Mutation notes on a minibinder for a LytTR family transcriptional regulator

The surface covered by the binder consisted of a stretch of β-strand, its adjoining loops, and the helix and tail at the target's C-terminal end. The target was a LytTR family transcriptional regulator from Bacteroidota, possibly a single domain of it, and the binder was an 88-residue miniprotein. All structures and effects described here came from computed predictions, not measurements, and real binding may differ.

Target sequence: MIHISRSLPLPRPELVIRLESDASYTNIYYKNQPRPVLMSRTLLHFQRGLPSFWRVSKSALVNPAYVVGIVREDKKYYVRMTDDTLVLIARRRQEETLAALKAISQSD

Starting binder: MSKEKVEELLKEFDELAKEAKKQGKLKGDGYVAVKIEGPGGIYLEVNDKEISKKLMDVVLKIREEAAKDKKLLEEAVKALKKIIKKYQ

Each mutant was made from the baseline, the best design up to that point, and compared with it.

1. Note on Gly30Glu: predicted binding went up sharply. The starting design had no reliable placement on the target. With glutamate in the binder's first strand, a defined complex appeared, in which Glu30 lay against target Val71 and hydrogen-bonded to the backbone of Arg72. Glycine is flexible and a poor strand former, so the mutation may have steadied the strand as well as supplying contacts. This mutant became the baseline.

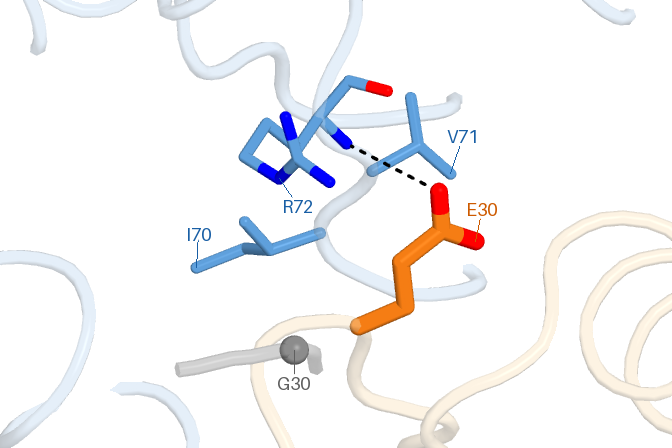
Gly30Glu near target Ile70, Val71 and Arg72, with the old side chain gray, the new one orange and target residues blue, as in all close-ups. Only one of the repeated predictions is pictured each time, with dashes for its possible hydrogen bonds; the text goes by what most predictions agree on, which may be fewer bonds.

2. The effect of Leu60Ile on modelled binding was essentially null. In the binder's second helix, leucine had rested on target Thr82, and isoleucine reached both Thr82 and Val68. The two equally sized hydrophobic side chains seemed to serve about equally well, and Leu60 stayed.

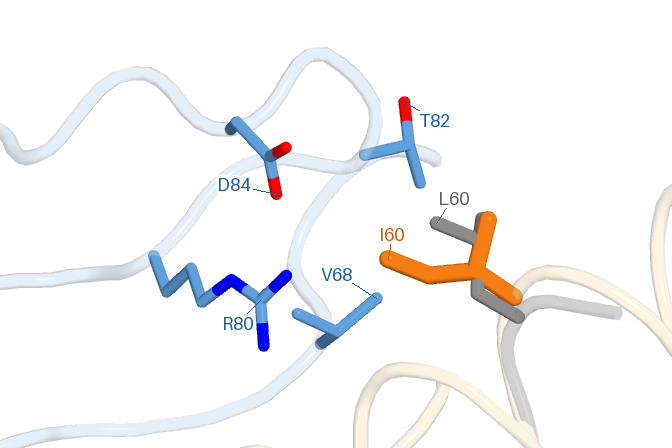
Leu60Ile with target Val68, Arg80, Thr82 and Asp84.

3. With Tyr31Leu, predicted affinity fell far below the baseline. Tyr31, in the first strand, had paired backbone to backbone with target Ile70 while packing against Ile70 and Leu98. The leucine mutant could not be placed reliably. Leucine offers the same backbone groups, so the loss probably reflected the broad aromatic ring and tyrosine's greater preference for strands. Tyr31 was retained.

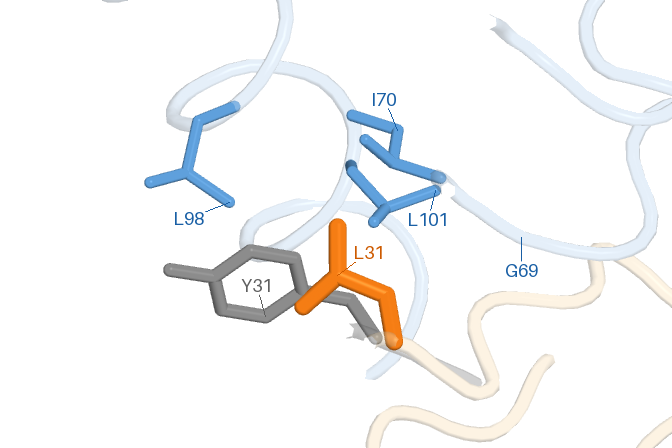
Tyr31Leu laid onto the baseline pose, with target Gly69, Ile70, Leu98 and Leu101.

4. Note on Val34Glu: expected binding dropped steeply. Valine, also in the first strand, had only grazed target Val67, Val68 and Ile104, yet replacing it left no dependable complex. A charge beside these nonpolar residues may have been costly, or the binder may have needed the β-branched valine to hold its strand in shape. The mutation was discarded.

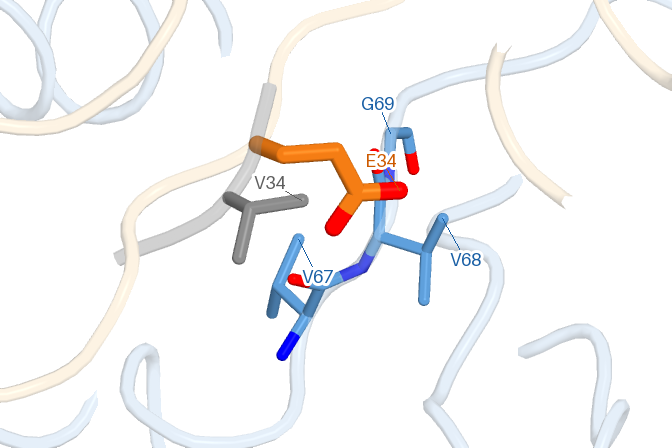
Val34Glu laid onto the baseline pose, with target Val67, Val68 and Gly69.

5. Glu30Lys had an unfavorable effect on predicted binding. Lysine gave up the packing on target Val71 and the hydrogen bond to the Arg72 backbone, and merely brushed Arg72. The pose shifted too: binder Tyr31 left Ile70 and Leu98 for Arg72, losing its backbone pairing. New backbone hydrogen bonds, from binder Lys35 to target Val68 and from binder Ile42 to target Ser105, did not compensate. A positive charge plausibly suited the neighborhood of Arg72 less than a negative one, and Glu30 was kept.

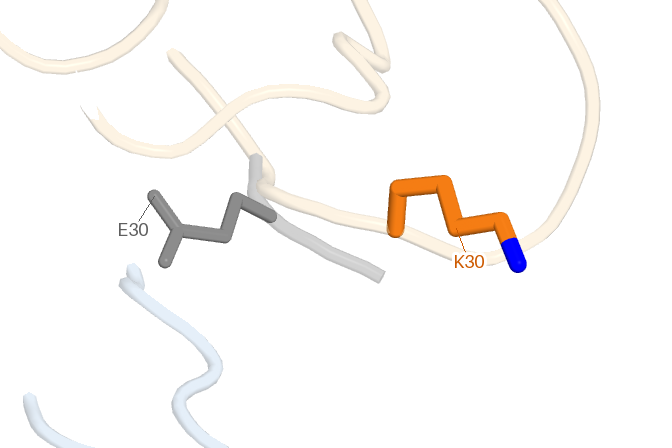
Glu30Lys with the old binder laid onto the new pose and no target residue close enough to draw.

6. For Lys35Arg, computed affinity roughly matched the baseline. At this loop position, both side chains lay against target Pro64, Ala65 and Ile104, presumably through their aliphatic stems. Binder Ile42 gained a backbone hydrogen bond to target Ser105, with no clear benefit. The baseline was unchanged.

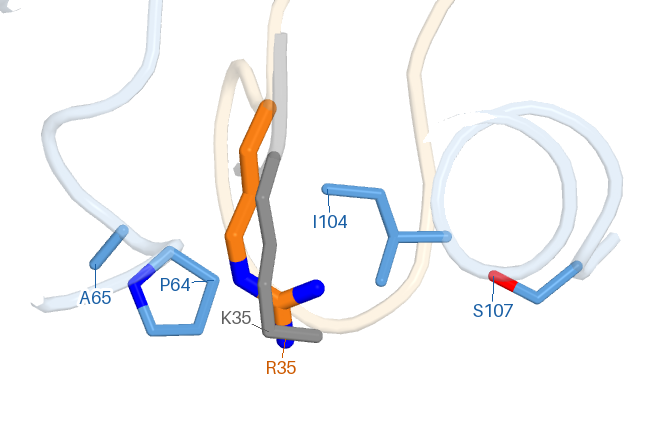
Lys35Arg with target Pro64, Ala65, Ile104 and Ser107.

7. Note on Tyr31Gln/Lys35Val/Tyr43Asp: predicted binding went down heavily. Binder Tyr31 had engaged target Ile70 and Leu98, Lys35 had touched Pro64, Ala65 and Ile104, and Tyr43, in the second strand, had leaned on Lys102. The mutant had no trustworthy pose. Losing Tyr31 was a plausible cause, given the leucine result, but the three mutations could not be separated. None was carried forward.

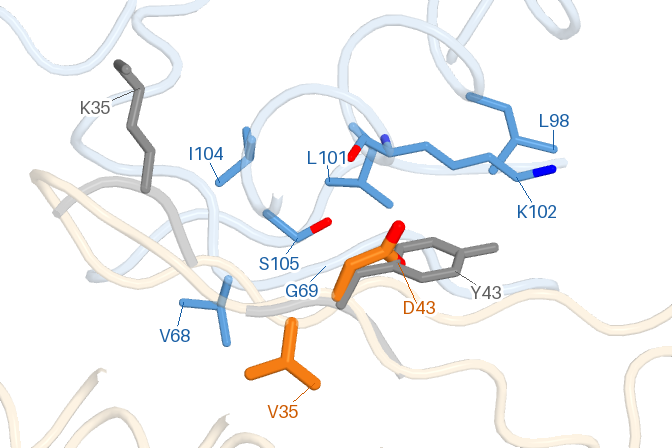
Lys35Val and Tyr43Asp laid onto the baseline pose, with target residues including Val68, Leu101, Lys102 and Ile104.

8. The modelled effect of Arg63Lys on binding was negligible. From the second helix, either side chain hydrogen-bonded to the backbone of target Ala65, suggesting that a long donor of either kind sufficed. Binder Pro39 also picked up a backbone hydrogen bond to target Ser107. Arg63 remained.

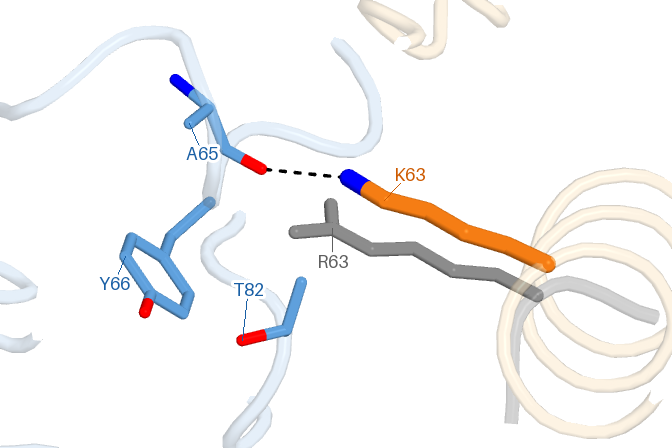
Arg63Lys with target Ala65, Tyr66 and Thr82.

9. Pro39Gln raised predicted affinity above the baseline. In a binder loop, proline had skimmed target Ser107 and Asp108, and glutamine skimmed only Ser107, so the local contacts did not explain the gain. Farther away, binder Lys53 exchanged a like-charge approach to target Arg80 for a salt bridge with Asp84, while binder Asp57 lost its bridge to Arg80. Freeing the loop from proline may have let the binder settle differently. This mutant became the baseline.

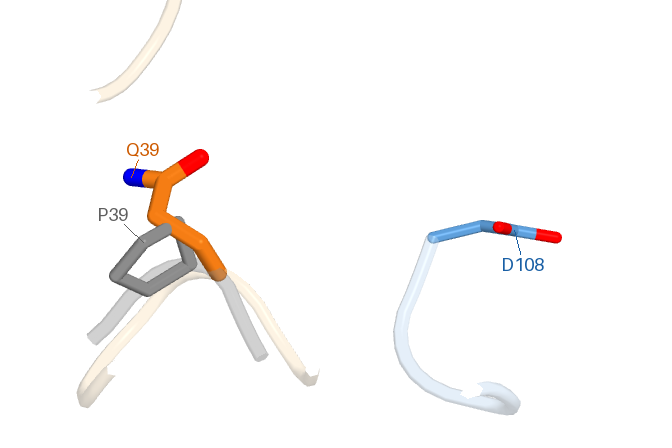
Pro39Gln with target Asp108.

10. Note on Ala33Asn: computed binding fell by a wide margin. Ala33, in the first strand, had paired with the backbone of target Val68 and set its methyl group against Leu101. With asparagine, no credible complex was found. A larger, polar side chain probably did not fit this close hydrophobic space, so Ala33 was kept.

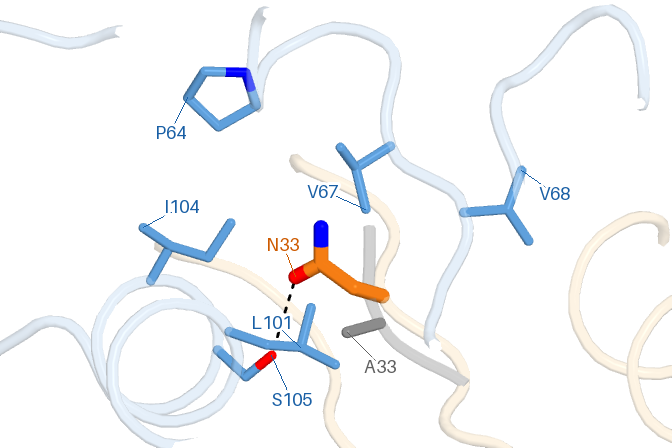
Ala33Asn laid onto the baseline pose, with target residues including Val67, Val68, Leu101 and Ile104.

11. The predicted effect of Lys35Leu on binding was about neutral. Leucine kept lysine's contacts with target Pro64 and Ile104 and added Ala65. Elsewhere, binder Asp29 met target Tyr77 and binder Val34 left Val68. Binder Lys53 moved from Asp84 back toward Arg80, and the Asp57 bridge to Arg80 returned. These changes apparently balanced out, and the baseline stood.

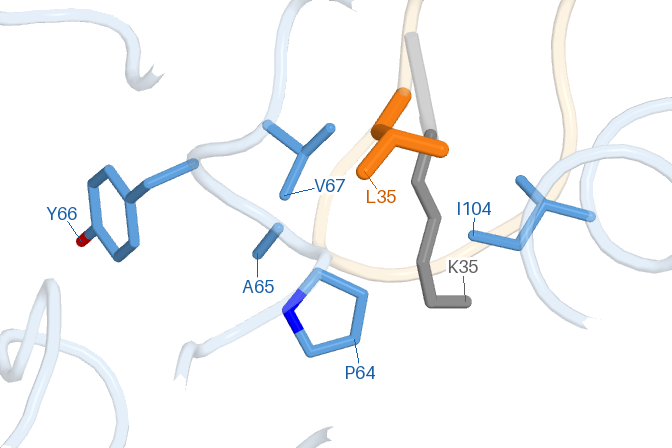
Lys35Leu with target Pro64, Ala65, Tyr66, Val67 and Ile104.

12. With Lys35Leu/Ile42Arg/Ser52Ala, expected affinity rose far above the baseline. Where lysine had touched target Pro64 and Ile104, Leu35 now also reached Trp54, Val67 and Leu101. In the second strand, Ile42 had only grazed target Ile104 and Ser105, whereas Arg42 formed a salt bridge with Asp108. Position 52, in the second helix, made no lasting target contact either way. Binder Asp57 regained target Arg80, while the binder lost the contacts of Ala33 with Leu101, Val34 with Val68 and Lys53 with Asp84. Because Lys35Leu alone had been neutral, its fuller packing probably depended on one or both of the other mutations, whose shares were unresolved. All three entered the baseline.

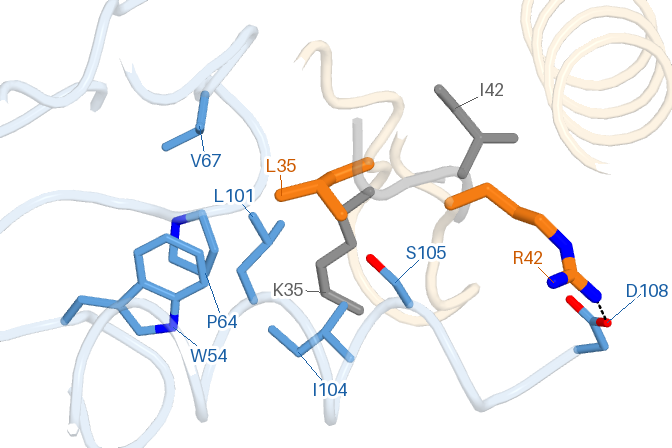
Lys35Leu and Ile42Arg with target residues including Trp54, Pro64, Val67, Leu101, Ile104 and Asp108.

13. Note on Gln23Glu: predicted binding stayed about where it was. Neither residue, in the binder's first helix, held any contact with the target, so the added charge probably had little to act on. Gln23 stayed.

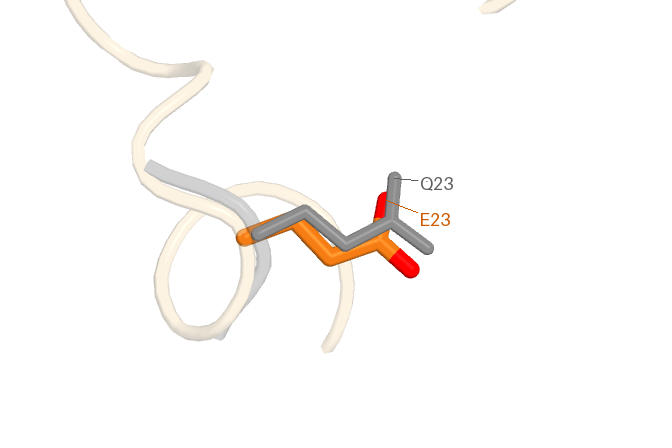
Gln23Glu, with no target residue close enough to draw.

14. Arg63Lys, tried on the newer baseline, again had almost no effect on modelled binding. Lysine preserved the hydrogen bond to the backbone of target Ala65 but not arginine's packing on Thr82. Binder Leu35 also lost target Leu101, and binder Leu60 lost Val68. These contacts seemed dispensable here, but with no gain the mutation was set aside.

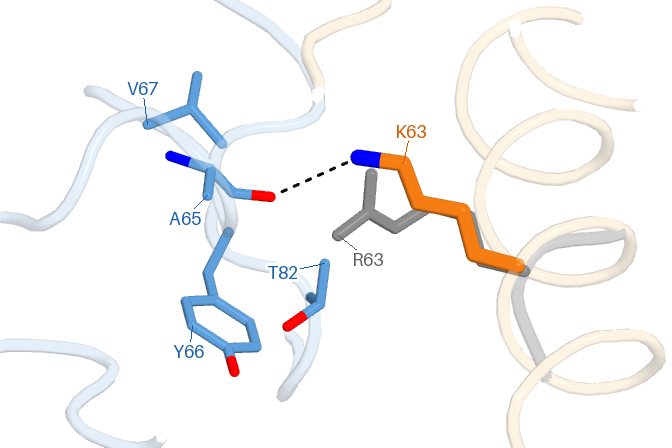
Arg63Lys with target Ala65, Tyr66, Val67 and Thr82.

15. For Met56Tyr, predicted affinity was much lower than the baseline's. From the second helix, methionine had spread across target Val68, Gly69, Val71 and Arg80, while tyrosine kept only Val68 and Arg80. Binder Gly41 lost its backbone pairing with target Ile104, and binder Asp57 its salt bridge with Arg80. The rigid ring probably could not follow the surface as methionine did and displaced the binder. Met56 was retained.

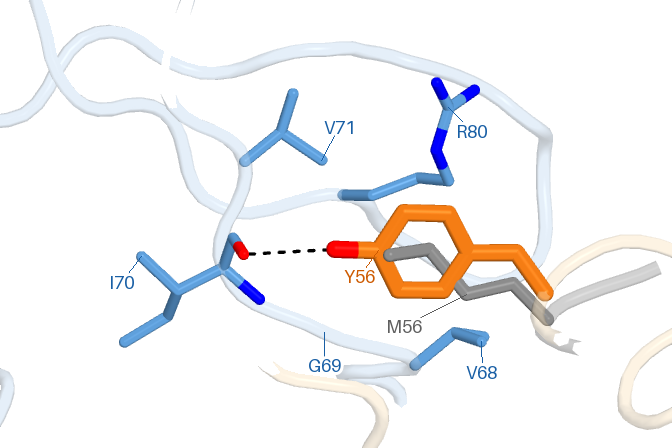
Met56Tyr with target Val68, Gly69, Ile70, Val71 and Arg80.

16. Note on Ile36Pro: predicted binding went up. Neither residue at this loop position stayed in touch with the target, so contacts did not account for the result. Proline restricts the backbone and may have braced the loop next to binder Leu35. The mutation was kept.

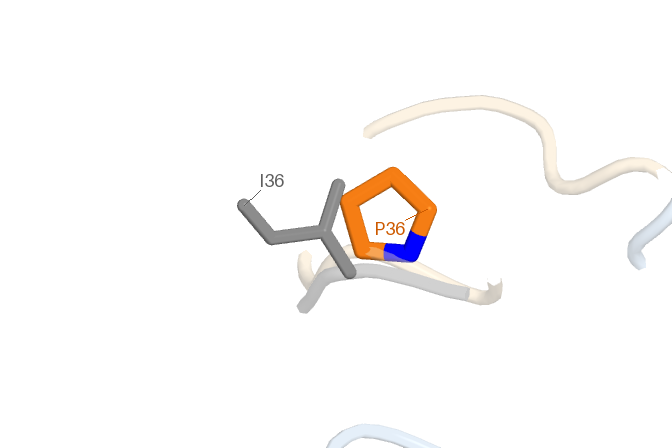
Ile36Pro, with no target residue close enough to draw.

This last mutant was the best overall, with a confidently modelled interface and far better predicted binding than the start. It carried Gly30Glu/Lys35Leu/Ile36Pro/Pro39Gln/Ile42Arg/Ser52Ala.

Final binder: MSKEKVEELLKEFDELAKEAKKQGKLKGDEYVAVLPEGQGGRYLEVNDKEIAKKLMDVVLKIREEAAKDKKLLEEAVKALKKIIKKYQ

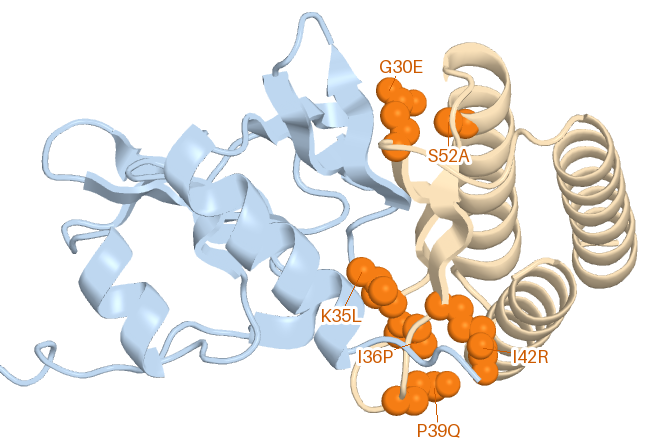
The final complex, with the target pale blue, the binder pale orange and side chains that differ from the start as orange spheres.

The predictions favored a binder strand paired with the target backbone at Val68 and Ile70. Along that strand, they preferred glutamate at binder position 30 beside target Val71 and Arg72, tyrosine at 31 against Ile70, Leu98 and Leu101, a small alanine at 33 and valine at 34. Flexible Met56 suited target Val68, Val71 and Arg80. Leu35, in the hydrophobic patch around target Trp54, Val67 and Ile104, was favored in combination with Arg42, which paired with target Asp108, and Ala52. In the binder's loops, glutamine was preferred at 39 and proline at 36.

Binder position 60 accepted leucine or isoleucine, and 63 arginine or lysine. The final model also held binder Gly41 against the backbone of target Ile104 and Gln106, and binder Tyr43 against Leu101, Lys102 and Ser105. Salt bridges joined binder Asp29, Lys49 and Asp57 to target Arg72, Glu73 and Arg80, respectively, though none of these positions was tested alone. The predictions argued against glycine or lysine at binder position 30, losing the ring at 31, asparagine at 33, glutamate at 34 and a bulky tyrosine at 56.